Interviewer: The target is the potassium binding protein Kbp from Enterobacteriaceae: MGNIAGISSVDDQVKTTTPAAESQFYTVKSGDTLSAISKQVYGNANLYNKIFEANKPMLKSPEKIYPGQVLRIPEE

The starting antibody Fv, numbered sequentially along each chain, is: VH: QITLKESGPTLVKPTQTLTLTCTFSGFSLNNIEVAVSWIRQPPGKALEWLASIRRNDKKRYNPSLKSRLTVTKDTSKNQVVLTMTNMDPVDTATYYCARIYGTALDYWGQGTLVTVSS VL: DIQMTQSPSSLSTSVGDRVTITCRASQDIEKFLAWYQQKPGKAPKLLIYDATKLQSGVASRFSGSGSGTDFTFTISSLQPEDVATYFCQQNFGGSLTFGQGTKLEIK

Folding the sequences together gives this model.
């Protein structure tokens, strides 16, 4: 039912992963920093704060990330 | 197997617009850690990054060339297209497309020499 | 824009010698530095990423070290097939910049 309104007539909206509120996710690896993750997923290490803000309150500070945490990666 | 290949004109006259297509296989631009980039190299000179494109149509451009560059993608064809306006003889170079995975350019096309002359 | 300065611009040495090439960034780029090998008429080949990590399939005689602004690329024992130009490249911000290259020859 909802598919009909979104299909073909709004290709760029259909091409985003399911609704724009749904995010991509990244699992923290050993040795990662938020700036390294930001570089990998945005191509720019300086955007790390966008990841931090999107993952409050799980993340207490940008420096405190741990392997295995699943981070929401918002759109730039 | 991951491959990238550049195609387009090899000779362009000054002031004309260059359009190059990168056709790739073996990977998807839907992967959040992936980008496709354009890099050029004048004969005997250093590599110069031109542009990158990621999923979600996010684009980055070399600031010194930004006004002349457009990068687009067609995900259904596994293609990335570079357009560079107002070509000049100093733009003569080999043009590469390459994949960024994470933090580095891990696969490169063979390159295409574009000569800009009258 | 982040400037990358390589040293030396060229180097001629003997098979079996240790080769050291340096790269200096104009600002702190953490570990976002890669090293590439390029042979005449060929595309560059990735050797080292994240300053120190060896790319899959690359010989272990190649290594990288450093962080921040000063980086070093090392070939522990030069082989004949290592004759090439070597480039560093930063990938910290939204732009990529390359060093000017180091041409390595065997004397």
């Amino acid at each position: 039912m909802g598919n009909i309104a979104g299909i073909s007539s709004v290709d760029d909206q259909v091409k985003t992963t399911t609704p724009a509120a749904e995010s991509q996710f990244y699992t923290v690896k050993s040795g990662d920093t938020l700036s390294a993750i930001s570089k990998q997923v945005y191509g720019n290490a300086n955007l790390y704060n966008k990841i931090f803000e999107a993952n409050k309150p799980m993340l207490k500070s940008p420096e405190k990330i741990y392997p295995g945490q699943v981070l929401r990666i918002p759109e730039e | 197997q991951i491959t990238l290949k550049e195609s387009g004109p090899t000779l362009v006259k000054p002031t004309q617009t260059l359009t190059l297509t990168c056709t790739f296989s073996g990977f998807s631009l839907n992967n959040i850690e992936v980008a496709v980039s354009w890099i050029r190299q004048p004969p005997g000179k250093a590599l110069e990054w031109l542009a990158s494109i990621r999923r979600n149509d996010k684009k980055r451009y070399n600031p010194s060339l930004k006004s002349r560059l457009t990068v687009t993608k067609d995900t259904s064809k596994n293609q990335v297209v570079l357009t560079m306006t107002n070509m000049d003889p100093v733009d003569t170079a080999t043009y590469y497309c390459a994949r960024i995975y994470g933090t580095a350019l891990d696969y490169w096309g063979q390159g295409t020499l574009v000569t800009v002359s009258s | 824009d982040i400037q990358m300065t390589q040293s030396p611009s060229s180097l001629s040495t003997s098979v079996g010698d240790r080769v050291t090439i340096t790269c200096r960034a104009s600002q702190d780029i953490e570990k976002f530095l890669a090293w590439y090998q390029q042979k005449p008429g060929k595309a560059p080949k990735l050797l080292i990423y994240d300053a120190t990590k060896l790319q899959s399939g690359v010989a272990s005689r190649f290594s990288g070290s450093g962080s921040g602004t000063d980086f070093t690329f090392t070939i522990s024992s030069l082989q004949p097939e290592d004759v090439a130009t070597y480039f560093c490249q930063q990938n910290f911000g939204g732009s990529l910049t390359f060093g000017q290259g180091t041409k390595l020859e065997i004397k």

Designer: Every structure here is predicted, and every verdict on binding is computed from those structures rather than measured.

Interviewer: What happens with heavy E33K and heavy T103S?

Designer: The starting antibody has no reliable placement, so the old residues' contacts are unknown. This design is predicted to bind far more tightly and becomes the baseline. Heavy Lys33, in CDR-H1, rests against target Tyr26, although near the like charge of target Lys29. Heavy Ser103, in CDR-H3, grazes target Lys39. Neither change can be credited alone.

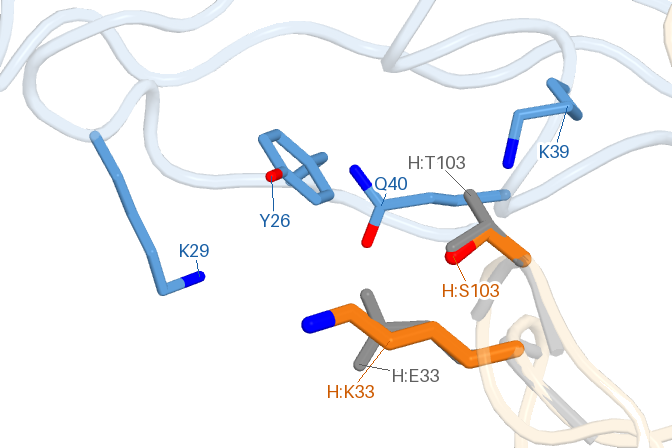
Heavy E33K and T103S beside target Tyr26, Lys29, Lys39 and Gln40, with old side chains gray, new ones orange and target residues blue. Each close-up shows one of several predicted models, with close polar atoms joined by dashes; the text goes by what most predictions agree on, which may be fewer bonds.

Interviewer: How about combining heavy N56H, heavy S103P and light F92Y?

Designer: Heavy Asn56, in CDR-H2, brushes target Glu75, as heavy Ser103 does target Lys39. Light Phe92, in CDR-L3, lies against target Ala45 and Asn46, with a backbone hydrogen bond to the alanine. Predicted binding is about the same, so the baseline stays. Heavy His56 and light Tyr92 add hydrogen bonds to target Glu75 and Asn46 respectively, while heavy Pro103 skims target Gln40. Gains and costs may cancel.

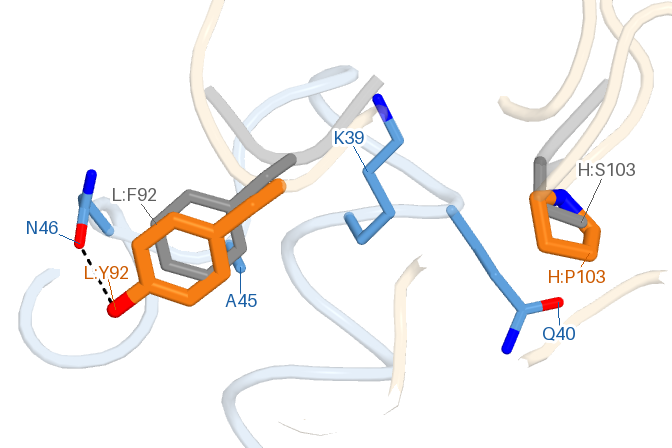
Light F92Y and heavy S103P with target Lys39, Gln40, Ala45 and Asn46.

Interviewer: What does heavy I32F do?

Designer: Heavy Ile32, in CDR-H1, sits against target Gln24, Val41 and Ile73. The change is predicted to weaken binding and is dropped. The ring contacts target Gln40 and Val41, so it may fit this partly hydrophobic patch less fully. Elsewhere, light Gly94 gains a backbone hydrogen bond with target Gly43, while light Phe32 leaves target Ala45.

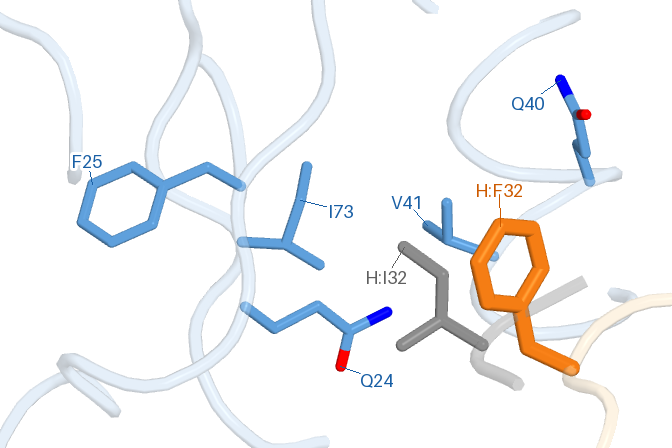
Heavy I32F among target Gln24, Phe25, Gln40, Val41 and Ile73.

Interviewer: And light G94L?

Designer: Light Gly94, in CDR-L3, has only glancing contact with target Gly43 and Asn44. With leucine, the design is predicted to bind more weakly, so glycine stays. The leucine meets target Asn44, heavy Ile32 reaches target Tyr26, and the light Gly93 backbone hydrogen-bonds to target Lys39. These added contacts don't explain the loss.

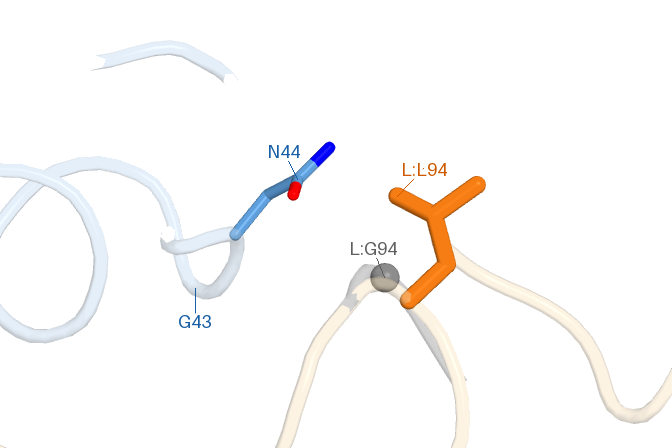
Light G94L beside target Gly43 and Asn44.

Interviewer: What about light F92Y by itself?

Designer: Light Phe92 still contacts target Ala45 and Asn46 in the baseline. Tyrosine alone is predicted to weaken binding greatly and is not kept. The antibody can no longer be placed with confidence. Since the same change was tolerated alongside heavy N56H and S103P, its effect appears to depend on the surrounding sequence.

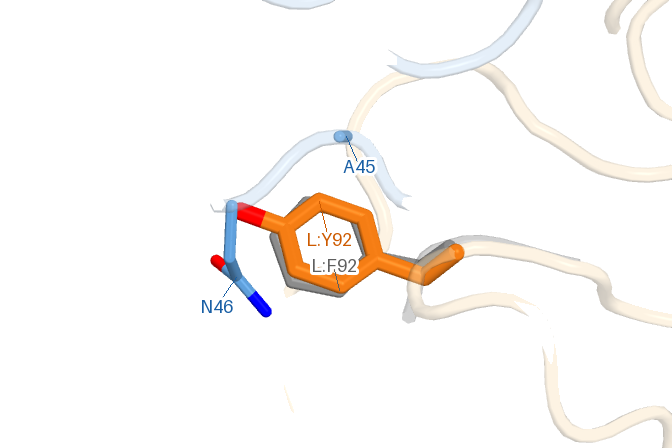
Light F92Y laid onto the earlier design's pose, near target Ala45 and Asn46.

Interviewer: How do heavy N56R, heavy R60K and light G94P fare together?

Designer: Heavy Asn56 lightly contacts target Glu75, and light Gly94 skims target Gly43 and Asn44. Heavy Arg60, in CDR-H2, forms a salt bridge with target Glu76 and a hydrogen bond to the target Tyr42 backbone. The combination is predicted to bind more weakly, leaving the baseline in place. Its contacts are uncertain. Lysine offers fewer hydrogen bonds than arginine, and proline restricts a loop, but no single cause is isolated.

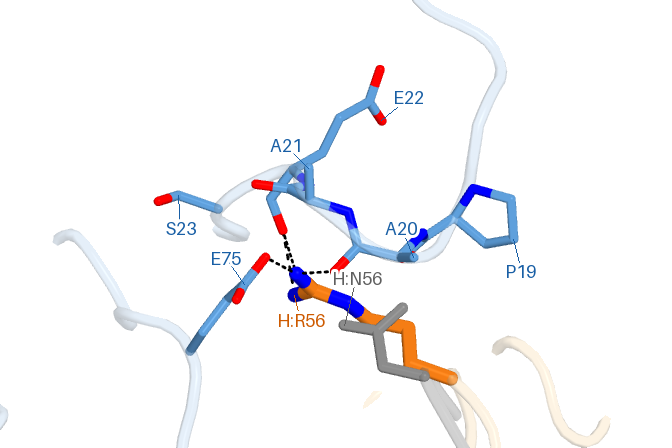
Heavy N56R with target Pro19 through Ser23 and Glu75.

Interviewer: And heavy K33G, R60K and S103T?

Designer: Heavy Lys33 contacts target Tyr26, heavy Arg60 holds target Tyr42 and Glu76, and heavy Ser103 grazes target Lys39. This design is predicted to bind far more weakly and is discarded. No dependable arrangement emerges. Glycine removes a contacting side chain and threonine restores a starting residue, but any of the three changes could be responsible.

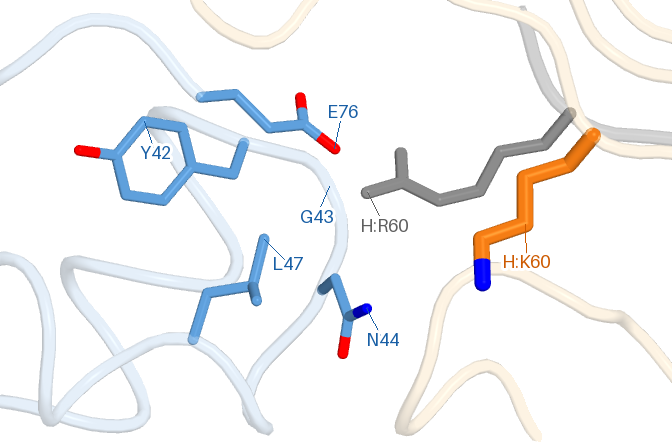
Heavy R60K with target Tyr42, Gly43, Asn44, Leu47 and Glu76.

Interviewer: What follows from heavy R55H?

Designer: Heavy Arg55, in CDR-H2, lies against target Gln24. Histidine is predicted to weaken binding, so arginine remains. The shorter side chain finds no lasting contact, and the antibody shifts. Hydrogen bonds appear to target Val41, Gly43 and Asn44, but heavy Ile32 loses target Gln24. Arginine's reach may help seat this edge of the interface.

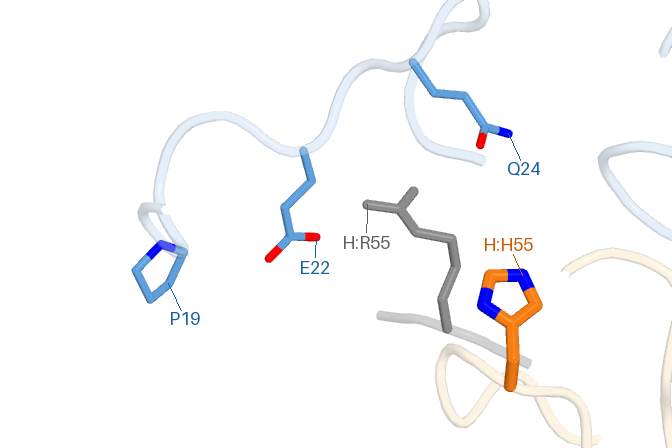
Heavy R55H near target Pro19, Glu22 and Gln24.

Interviewer: What about heavy I32F, heavy I100E and light G94T together?

Designer: Heavy Ile32 contacts target Gln24, Val41 and Ile73, heavy Ile100 in CDR-H3 has no consistent partner, and light Gly94 brushes target Gly43 and Asn44. The design is predicted to bind more tightly, and all three changes enter the baseline.

Heavy Phe32 meets target Gln24 and Val41, light Thr94 rests on target Asn44, and heavy Glu100 just reaches target Lys39, where opposite charges may help. Target Gln40 gains contact with heavy Tyr101 and Lys33, including a backbone hydrogen bond with the latter. Heavy I32F was unfavorable alone, so its companions probably either outweigh it or alter its fit.

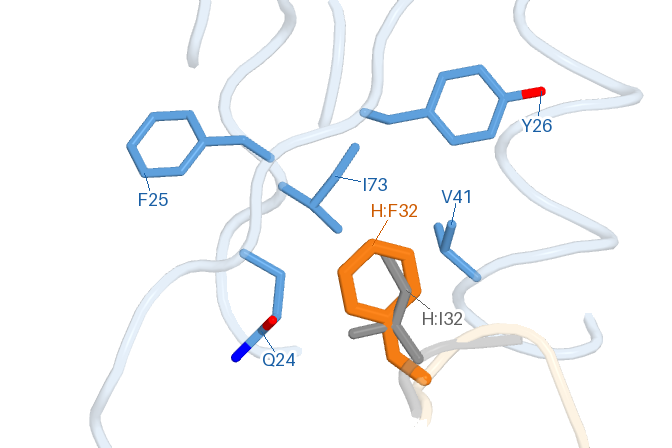
Heavy I32F among target Gln24, Phe25, Tyr26, Val41 and Ile73.

Interviewer: How does heavy R60Y compare?

Designer: Heavy Arg60 pairs with target Glu76 and hydrogen-bonds to the target Tyr42 backbone. The change is predicted to weaken binding and is set aside. Tyrosine preserves the hydrogen bond and contacts target Gly43, but being neutral it loses the salt bridge, which is the likely cost.

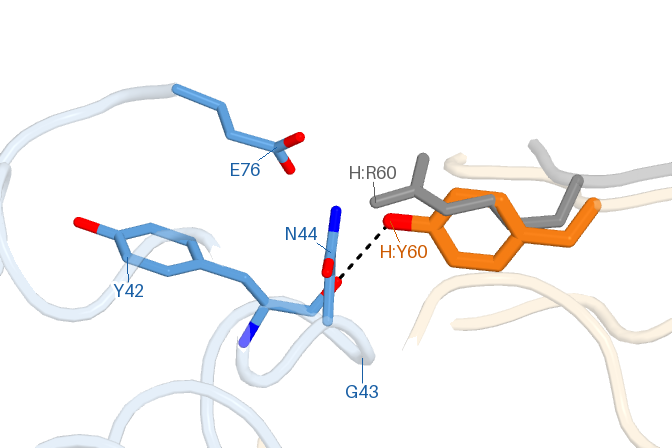
Heavy R60Y with target Tyr42, Gly43, Asn44 and Glu76.

Interviewer: And light N91S?

Designer: Light Asn91, in CDR-L3, lies against target Lys39 and hydrogen-bonds to it through both backbone and side chain. The serine design is predicted to bind much more weakly, so asparagine stays. Its placement is too uncertain to give contacts, but serine may be too short to maintain that hold on the lysine.

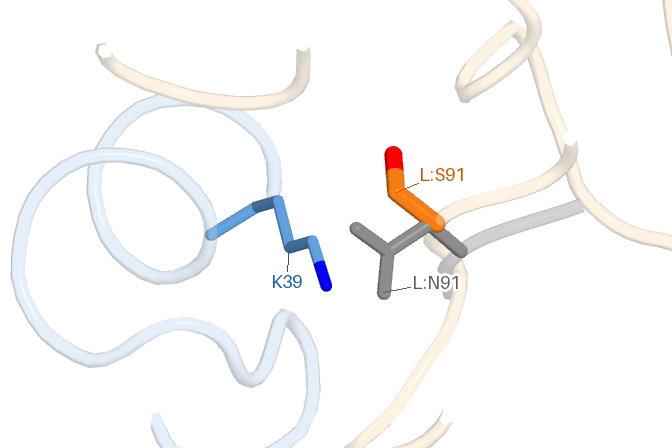
Light N91S beside target Lys39.

Interviewer: What does heavy R55Y bring?

Designer: In this baseline, heavy Arg55 contacts target Gln24 and hydrogen-bonds to the target Pro19 backbone. Tyrosine is predicted to weaken binding and is not adopted. It touches target Thr16 and hydrogen-bonds to target Gln24. Heavy Phe32 and Arg54 gain contacts, but heavy Lys33 loses target Tyr26 and its hydrogen bond to target Gln40, which heavy Tyr101 also leaves. As with histidine, a ring here seems to disturb neighboring contacts.

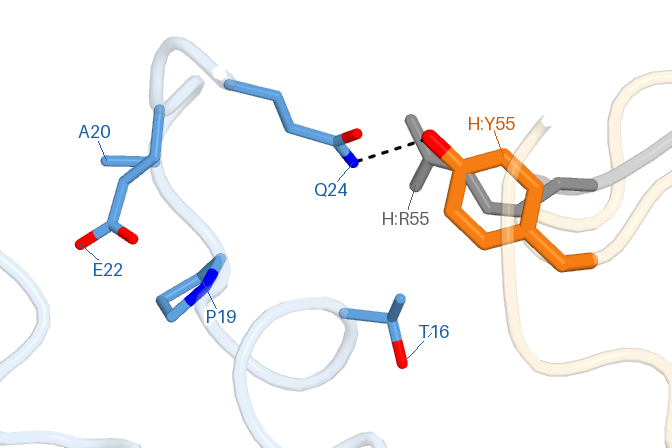
Heavy R55Y near target Thr16, Pro19, Ala20, Glu22 and Gln24.

Interviewer: How about light F92W?

Designer: Light Phe92 sits against target Ala45 and Asn46, bonded to the alanine's backbone. With tryptophan, the antibody is predicted to bind more weakly, and the baseline holds. The larger ring keeps those contacts and adds a hydrogen bond to target Asn46, so the contacts leave the decline unexplained.

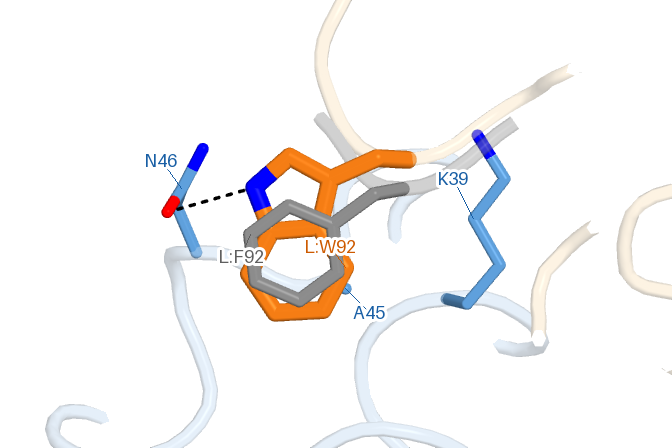
Light F92W with target Lys39, Ala45 and Asn46.

Interviewer: And light F32M?

Designer: Light Phe32, in CDR-L1, covers target Ser35, Ala36, Lys39 and Ala45. Methionine is predicted to strengthen binding and joins the baseline. It touches the same residues, while light Phe92 loses target Asn46. The contacts offer no clear reason, though a flexible hydrophobic chain may follow this largely helical surface better than a rigid ring.

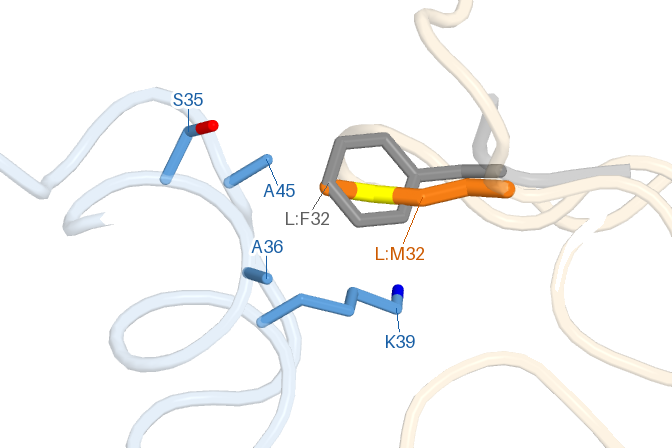
Light F32M among target Ser35, Ala36, Lys39 and Ala45.

Interviewer: What happens with heavy K33Q?

Designer: Heavy Lys33 contacts target Tyr26 and Gln40, with a backbone hydrogen bond to the latter. This design is predicted to bind more tightly and becomes the baseline. Glutamine preserves those interactions, heavy Arg54 gains target Gly43, and the heavy Gly102 backbone hydrogen-bonds to target Gln40. Removing a positive charge may help, although close approach to target Lys29 appears only in an earlier baseline.

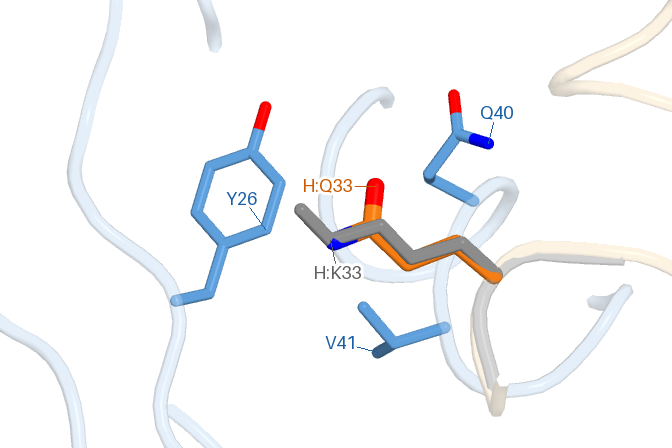
Heavy K33Q beside target Tyr26, Gln40 and Val41.

Interviewer: Which design comes out best overall?

Designer: The current baseline, carrying heavy I32F, E33Q, I100E and T103S with light F32M and G94T, is predicted to bind far more tightly than the start. Its sequence is: VH: QITLKESGPTLVKPTQTLTLTCTFSGFSLNNFQVAVSWIRQPPGKALEWLASIRRNDKKRYNPSLKSRLTVTKDTSKNQVVLTMTNMDPVDTATYYCAREYGSALDYWGQGTLVTVSS VL: DIQMTQSPSSLSTSVGDRVTITCRASQDIEKMLAWYQQKPGKAPKLLIYDATKLQSGVASRFSGSGSGTDFTFTISSLQPEDVATYFCQQNFGTSLTFGQGTKLEIK

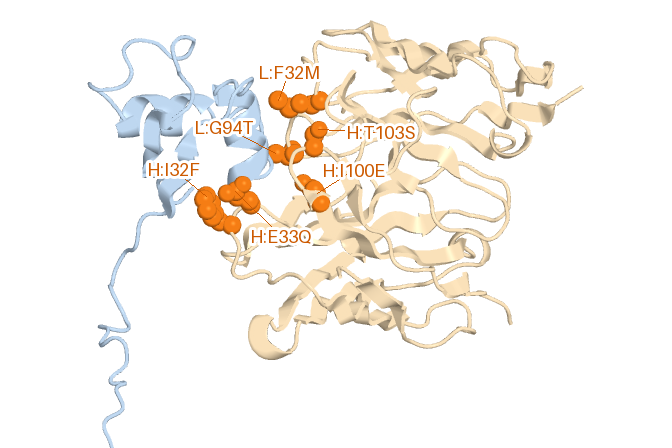
The whole final complex, with the target pale blue, the binder pale orange and side chains that differ from the start as orange spheres.

Interviewer: So what does this target want from a binder?

Designer: The predictions favor hydrogen bonds around target Lys39 and Gln40. Light Asn91 and the light Gly93 backbone hold the lysine, while heavy Gln33, Arg54 and Gly102 bond to the glutamine, with heavy Tyr101 alongside. At heavy 33, neutral, polar glutamine is preferred to lysine.

Around that center, they favor arginine at heavy 60 to pair with target Glu76, and at heavy 55 to reach target Gln24. Hydrophobic contact comes from flexible light Met32 and aromatic light Phe92 around target Ala45, and from heavy Phe32 against target Val41 and Ile73, though that ring is favored only in combination with heavy Glu100 and light Thr94.

They argue against serine at light 91, leucine at light 94, histidine or tyrosine at heavy 55, tyrosine at heavy 60, and enlarging light Phe92 on its own. Extra contacts alone do not reliably mean tighter predicted binding.